# Editing a minibinder against a DUF4258 protein

The target is a bacterial DUF4258 domain-containing protein.

Target sequence: MIEKIRTAVSTGNIEWQKHALERMLERGISRKRVKNILLSGEIIDAYPGDKPYSSFLVYGQDDGDVIHVVAAYDDKSGTCFIITVYRPDLKYFESNLKTRRKK

Starting binder: NKFSDDERQEILNALFLAQGGEARETGGYRIIHVSESDLTPLVRALLKEMLEENKEKVDEHPRPIVQLSVELNGKKYVVFVPREIVEEIL

The two are predicted to dock like this:
């Protein structure tokens, strides 16, 4: 799956949802940084029951910043949809910023 | 306290139309992304009811965005609610 997402990014087959763009503006995260996270990062969680398409939590680092990207993928069009972007909070993640805290 | 299917559909359609002015249907679903600016008292009440109906999904391994899907009068909706808004409402 990560290879399909990376192909969509590399070919410009990305759709930026309004919510994601608003969060990126609020959090000072550029489209370039999101693309870098998707190109070099790893899927750390999946939501196969999400509609209309399965979504994935991608972890990555760019220039020393750890960033999480929630992306959906449409197998029919090969489109990656950017749903949201955030810097992980230690309130919800362990110190490795990949493992969810229990409860 | 519960909203009827017609009332839910009216509220969700209003949100859907307000979010772009073009068809946001994808994969047979009407796509709604909730933001702080959408949180009128009426929308808050509907989302609270829907989140409570889906408490297992809300509580299972906290997600950065909670997805709420529903079929109302033959139309399919998916509502994306950011975790910060879920915490504000609940």
């Amino acid at each position: 799956m990560i290879e399909k997402i990376r192909t969509a990014v590399s070919t410009g087959n990305i759709e930026w949802q309004k919510h994601a763009l608003e969060r990126m503006l609020e959090r000072g995260i550029s489209r370039k940084r999101v693309k870098n996270i998707l190109l070099s990062g790893e899927i750390i969680d999946a939501y196969p029951g999400d509609k209309p398409y399965s979504s994935f939590l991608v972890y990555g680092q760019d220039d020393g910043d750890v960033i999480h990207v929630v992306a959906a993928y449409d197998d029919k069009s090969g489109t990656c949809f950017i749903i949201t972007v955030y810097r992980p909070d230690l309130k919800y993640f362990e110190s490795n910023l990949k493992t969810r805290r229990k409860k | 306290n519960k909203f009827s299917d017609d009332e839910r559909q009216e509220i969700l359609n209003a949100l859907f139309l307000a979010q772009g002015g073009e068809a946001r249907e994808t994969g047979g679903y009407r796509i709604i992304h909730v933001s702080e600016s959408d949180l009128t008292p009426l929308v808050r009440a509907l989302l609270k009811e829907m989140l409570e109906e889906n408490k297992e999904k809300v509580d299972e391994h906290p997600r950065p965005i909670v997805q709420l899907s529903v079929e109302l009068n033959g139309k399919k909706y998916v509502v994306f609610v950011p975790r910060e808004i879920v915490e504000e409402i609940l």

All structures and binding outcomes here are computed predictions, not experimental measurements.

## I65→T + Q67→K + E84→D

Q: How does binder I65→T + Q67→K + E84→D compare with the reference, the best design so far?

A: It is disfavored by the calculation. Neither this design nor the starting binder, which remains the reference, can be placed reliably on the target, so contacts offer no explanation.

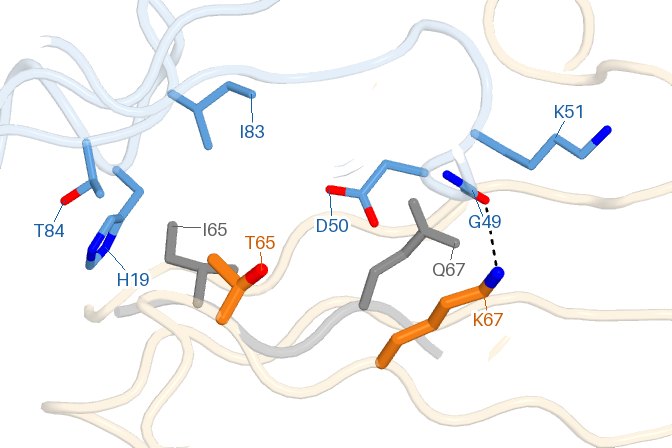
Q67→K + I65→T near target H19, D50 and K51, with old side chains gray, new ones orange and target residues blue. Throughout, dashed lines are the polar contacts of just the one model drawn; only those that persist from model to model count as bonds in the text.

## Y29→T + H61→F + P64→L + Q67→T

Q: What follows from Y29→T + H61→F + P64→L + Q67→T?

A: The calculation disfavors it. With two strand threonines and two more hydrophobic loop residues, the binding mode remains uncertain.

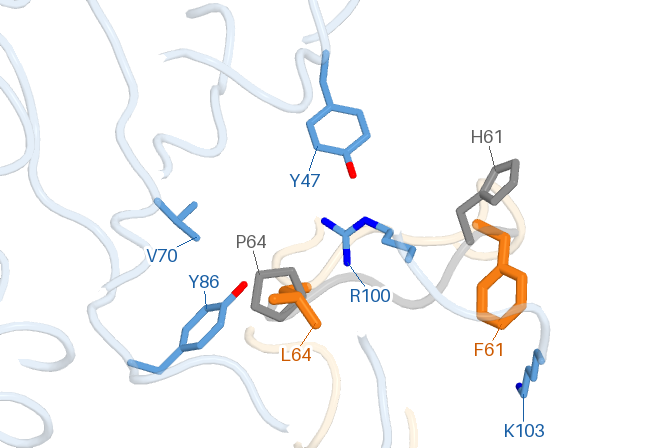
P64→L + H61→F near target Y47, Y86 and R100.

## T26→I

Q: How does T26→I, in the first strand, fare?

A: It is favored and becomes the reference. The binder now has a credible pose, with I26 against target P52, Y53 and F81. These rings probably suit a larger, wholly nonpolar side chain better than threonine.

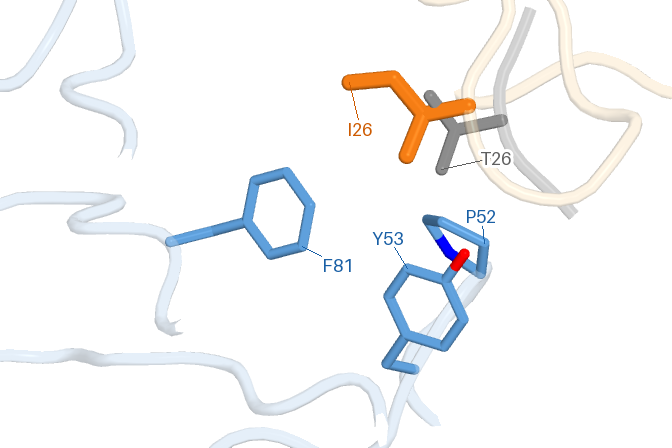
T26→I beside target P52, Y53 and F81.

## I31→V + P62→I + Q67→K

Q: What does I31→V + P62→I + Q67→K do?

A: The design is disfavored, and its placement becomes uncertain. In the reference, I31 grazes target P52, P62 rests on target Y92, and Q67 hydrogen-bonds to target D50 and the K51 backbone. Lysine may not reproduce those bonds, but no edit is isolated.

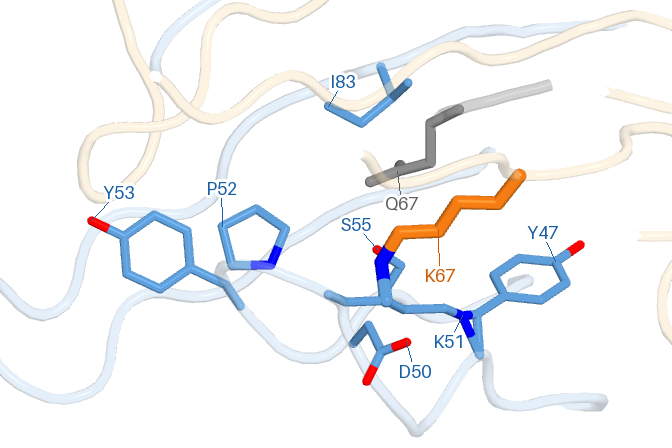
Q67→K near target D50 and K51.

## R63→W

Q: How is the loop edit R63→W judged?

A: The calculation disfavors it. R63 lies against target Y47 and forms a salt bridge with target D50, whereas tryptophan yields no dependable pose. Its bulky, neutral ring may fit poorly here.

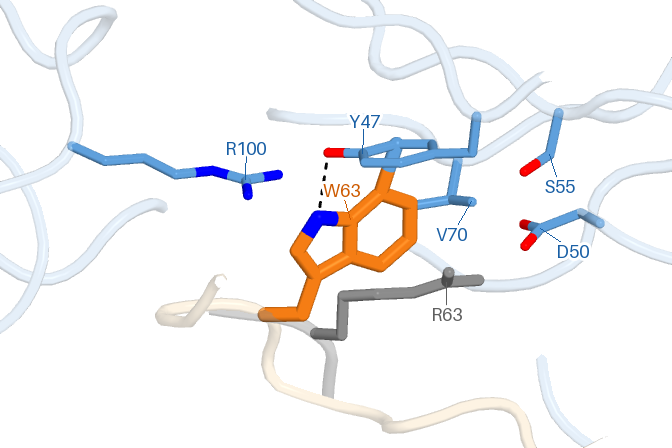
R63→W near target Y47 and D50.

## I26→K + E60→P + F80→S

Q: What happens with I26→K + E60→P + F80→S?

A: This combination is disfavored and cannot be placed reliably. Lysine brings charge to the nonpolar patch around target Y53, serine replaces a ring touching target I83, and proline may disturb the binder's third helix. Any could contribute.

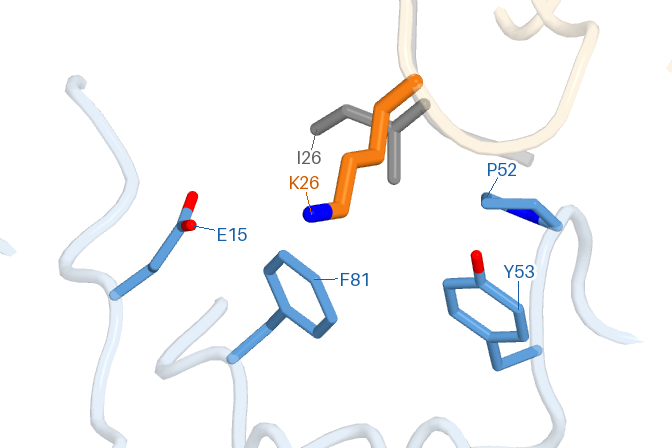
I26→K, overlaid on the earlier pose, near target P52, Y53 and F81.

## I26→A

Q: Where does I26→A stand?

A: It is disfavored, with no trustworthy pose. A methyl group is probably too small to cover target P52, Y53 and F81 as isoleucine does.

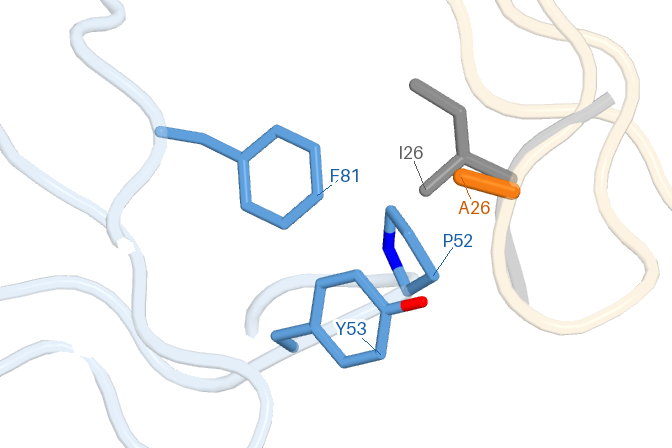
I26→A beside target P52, Y53 and F81.

## G27→M

Q: What is the effect of G27→M?

A: The calculation disfavors it. This loop glycine just brushes target P52 and Y53, and methionine leaves the placement unresolved, perhaps through crowding or a changed backbone preference.

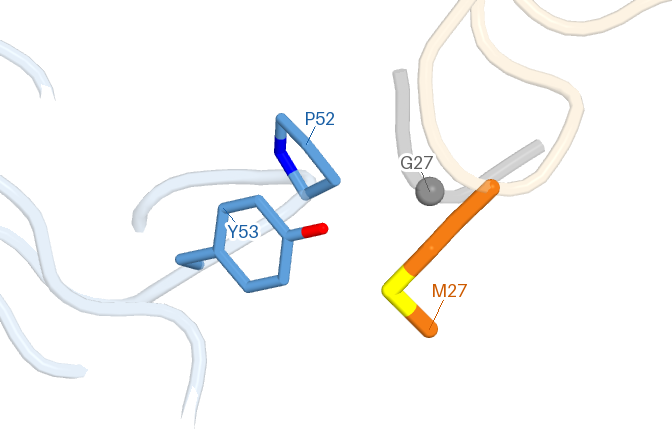
G27→M beside target P52 and Y53.

## F80→N

Q: How does F80→N, in the fourth strand, compare?

A: The calculation is roughly indifferent, so the reference stays. Packing against target I83 disappears, as do contacts from binder H33, P62 and I65, while H33 gains a hydrogen bond to target H19. The phenyl ring seems dispensable.

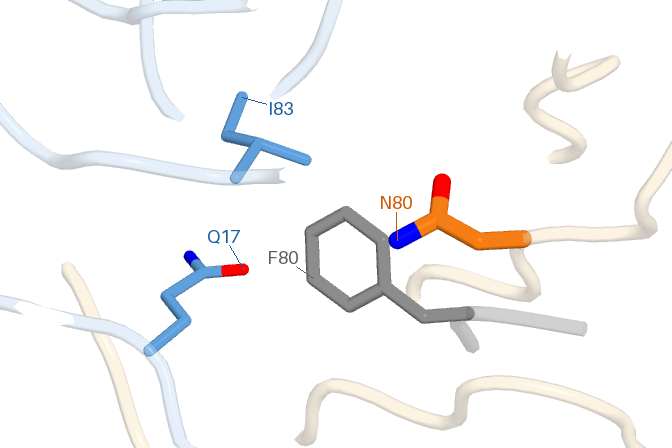
F80→N near target Q17 and I83.

## I31→N + H61→D + Q67→N

Q: What comes of I31→N + H61→D + Q67→N?

A: Strongly favored by the calculation, it becomes the reference. H61 only skims target Y92 and R100, whereas D61 makes a backbone hydrogen bond with R100, whose positive charge may suit aspartate. N67 loses the hydrogen bond to target D50 but keeps the packing there and the bond to the K51 backbone. Position 31 still grazes target P52, and binder R63 gains contact with target V70. The credit cannot be divided.

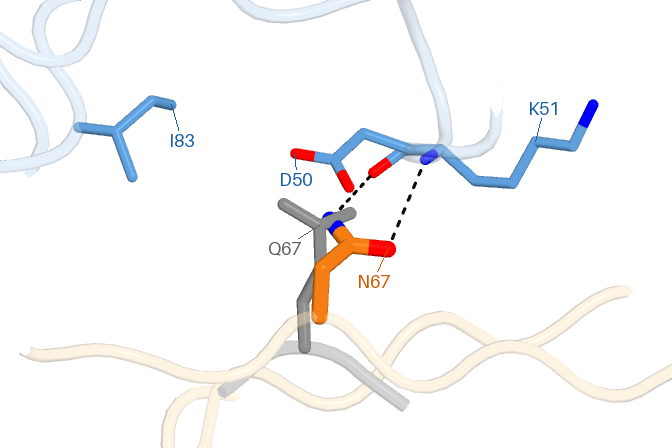
Q67→N near target D50, K51 and I83.

## I26→L + H33→N + S69→T + F80→L

Q: How does I26→L + H33→N + S69→T + F80→L fare?

A: These strand edits are strongly disfavored. L26 misses target P52, N33 scarcely reaches target Q17, and L80 leaves target I83, although T69 still meets target K51. Binder R24 also loses its salt bridge to target E15. Several small losses may add up.

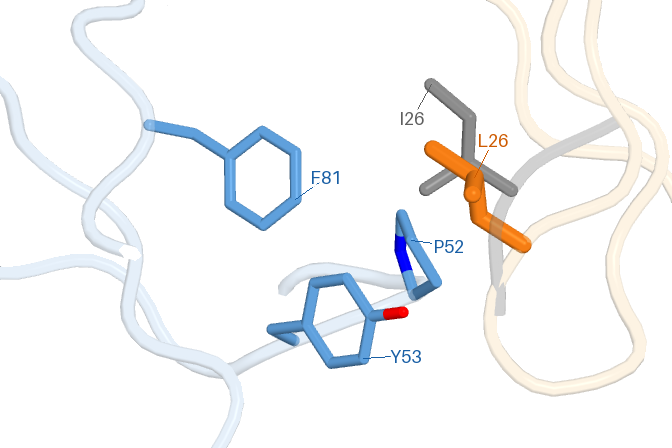
I26→L beside target P52, Y53 and F81.

## N1→Q + K55→E + R63→Q

Q: What does N1→Q + K55→E + R63→Q bring?

A: The calculation strongly disfavors it. Positions 1 and 55 make no lasting target contact. Q63 still touches target Y47 but gives up target V70 and the D50 salt bridge. Binder D61 approaches the similarly charged target D45, while binder R24 and I26 lose target E15 and P52, respectively.

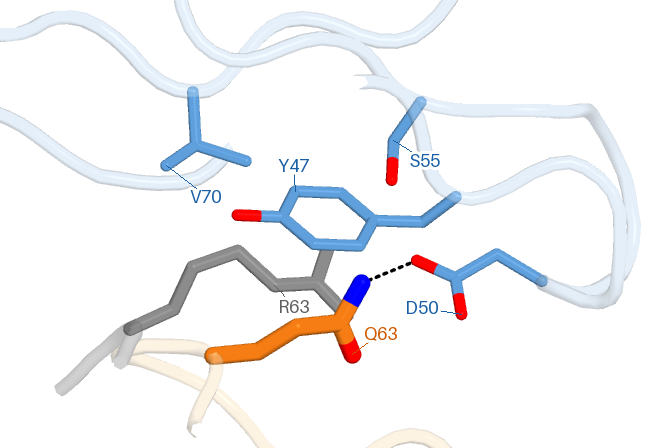
R63→Q near target Y47, D50 and V70.

## K55→E + K57→R + R63→Q + P64→A

Q: What is the verdict on K55→E + K57→R + R63→Q + P64→A?

A: It is favored, and all four edits carry forward. Unlike K57, R57 reaches target Y47 and takes over the salt bridge to target D50. Q63 moves onto target Y86, P88, D89 and Y92, hydrogen-bonding to the backbone of R87 and D89. A64 touches target T84 and Y86 more lightly than proline.

The previous design shares K55→E + R63→Q, so context matters: glutamine may work once another residue pairs with target D50, or once the loop loses a proline.

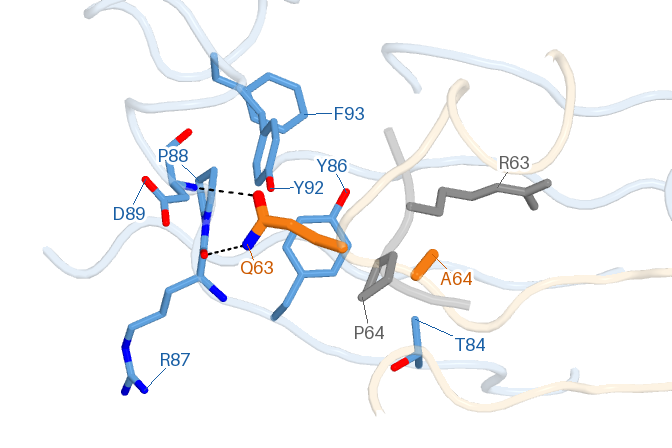
R63→Q + P64→A near target Y86, R87, P88, D89 and Y92.

## A18→Q + V70→T + E84→D

Q: How does A18→Q + V70→T + E84→D compare?

A: The calculation favors it, making it the reference. Binder positions 18 and 70 have no steady target partner, and D84 loses glutamate's salt bridge to target R23. Binder R57 shifts from target Y47 to G49. These contacts do not explain the gain.

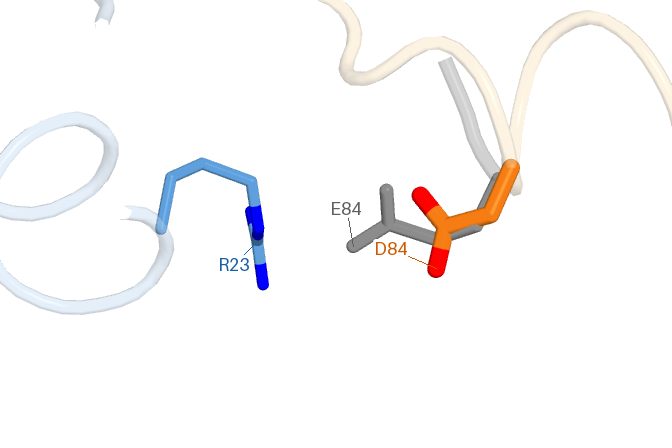
E84→D near target R23.

## E22→R + E60→K + D61→A + V78→A

Q: What results from E22→R + E60→K + D61→A + V78→A?

A: The design is strongly disfavored. By now, D61 hydrogen-bonds to target Y47 and Y86 and forms a salt bridge with target R100. A61 and K60 offer only backbone bonds with R100, while positions 22 and 78 keep their contacts. Losing the aspartate is a plausible cause, though it is not tested alone.

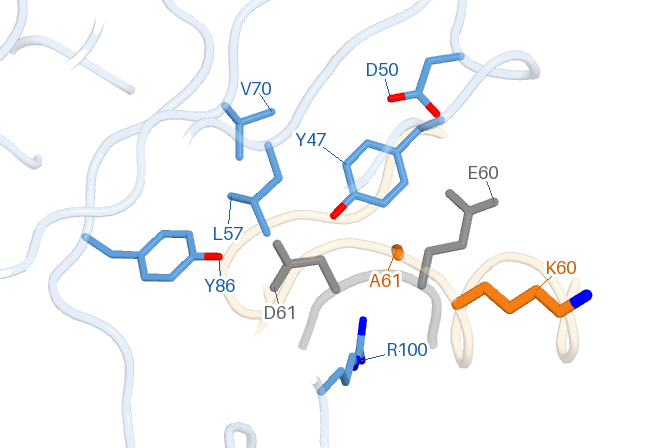
D61→A + E60→K near target Y47, Y86 and R100.

## Q63→V + I65→S + P82→N

Q: How are the loop edits Q63→V + I65→S + P82→N judged?

A: They are strongly disfavored by the calculation. V63 settles on target Y92, F93 and R100, without an amide to bond to the target backbone. S65 loses target H19 and N82 hardly reaches it, suggesting that lost nonpolar packing also matters.

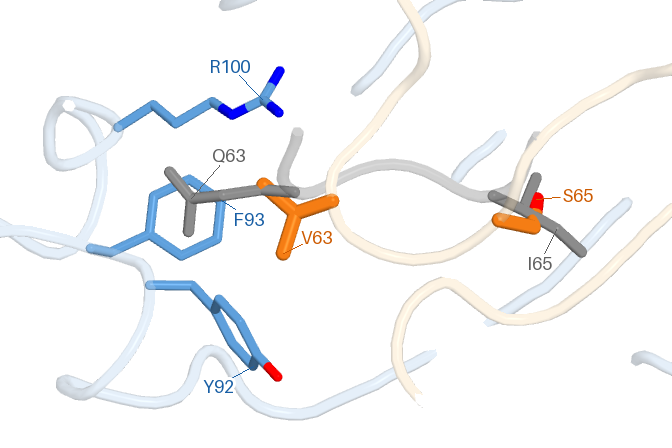
Q63→V + I65→S, with the old binder overlaid on the new pose, near target Y92, F93 and R100.

## E22→H + N31→Y + A64→G + N67→Y

Q: Where does E22→H + N31→Y + A64→G + N67→Y stand?

A: It is strongly disfavored, and its pose is unreliable. Of the replaced residues, only N67 makes substantial contact, with target D50 and K51. Tyrosine may be too large there, though the other edits could contribute.

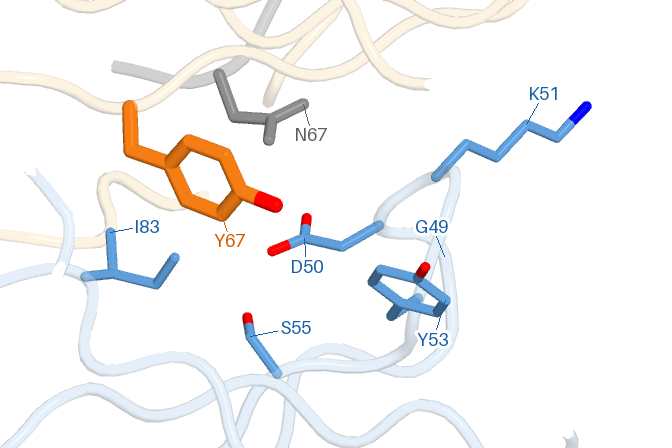
N67→Y near target D50, K51 and Y53.

## Y29→E + Q63→L + S69→Y

Q: What happens with Y29→E + Q63→L + S69→Y?

A: The calculation strongly disfavors it and finds no convincing placement. In the reference, Y29 covers target K51 and P52, and S69 also meets K51. Lost aromatic packing, crowding at position 69 or leucine's inability to make glutamine's hydrogen bonds could each be responsible.

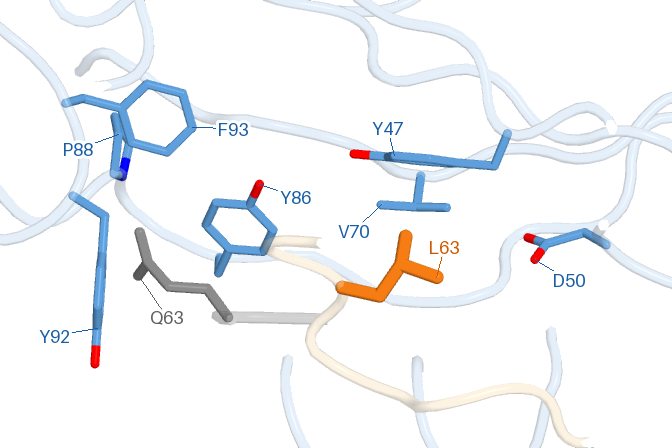
Q63→L, overlaid on the earlier pose, near target Y86, P88 and Y92.

## The resulting binder

The best design is the one completed by A18→Q + V70→T + E84→D, and the calculation strongly favors it over the start.

Final sequence: NKFSDDERQEILNALFLQQGGEAREIGGYRNIHVSESDLTPLVRALLKEMLEENEERVDEDPQAIVNLSTELNGKKYVVFVPRDIVEEIL

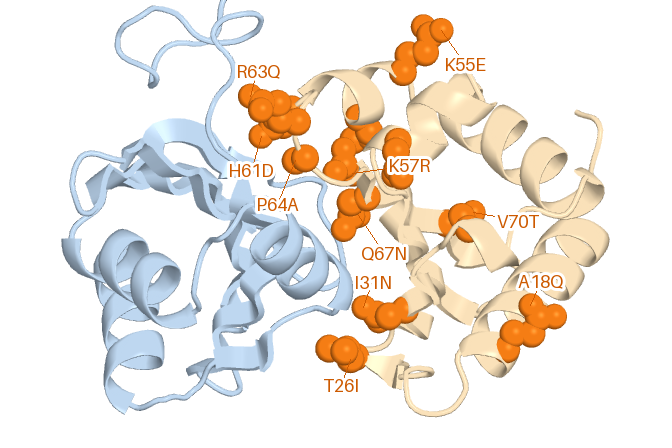
The final complex, with the target pale blue, the binder pale orange and side chains that differ from the start as orange spheres.

## What this target wants

The predictions favor isoleucine at binder position 26, against target P52 and Y53, the only gain traced to a single edit. Grouped edits support aspartate at 61 for target Y47, Y86 and R100, and asparagine at 67 for target D50 and the K51 backbone. They also support glutamine at 63 for the target's R87–D89 loop, when accompanied by alanine at 64 and by arginine at 57, which pairs with target D50.

The modelled interface also keeps binder R24 paired with target E15, H33 on target Q17, and P62 on target Y92. Binder Y29, S69 and V78 surround target K51, and nonpolar I65 and P82 rest on target H19.

The predictions argue against shrinking position 26, methionine at 27 and tryptophan at 63. Less certainly, because those edits come in groups, they discourage lysine or leucine at 26, lysine or tyrosine at 67, and nonpolar replacements for the hydrogen-bonding side chains at 61 and 63.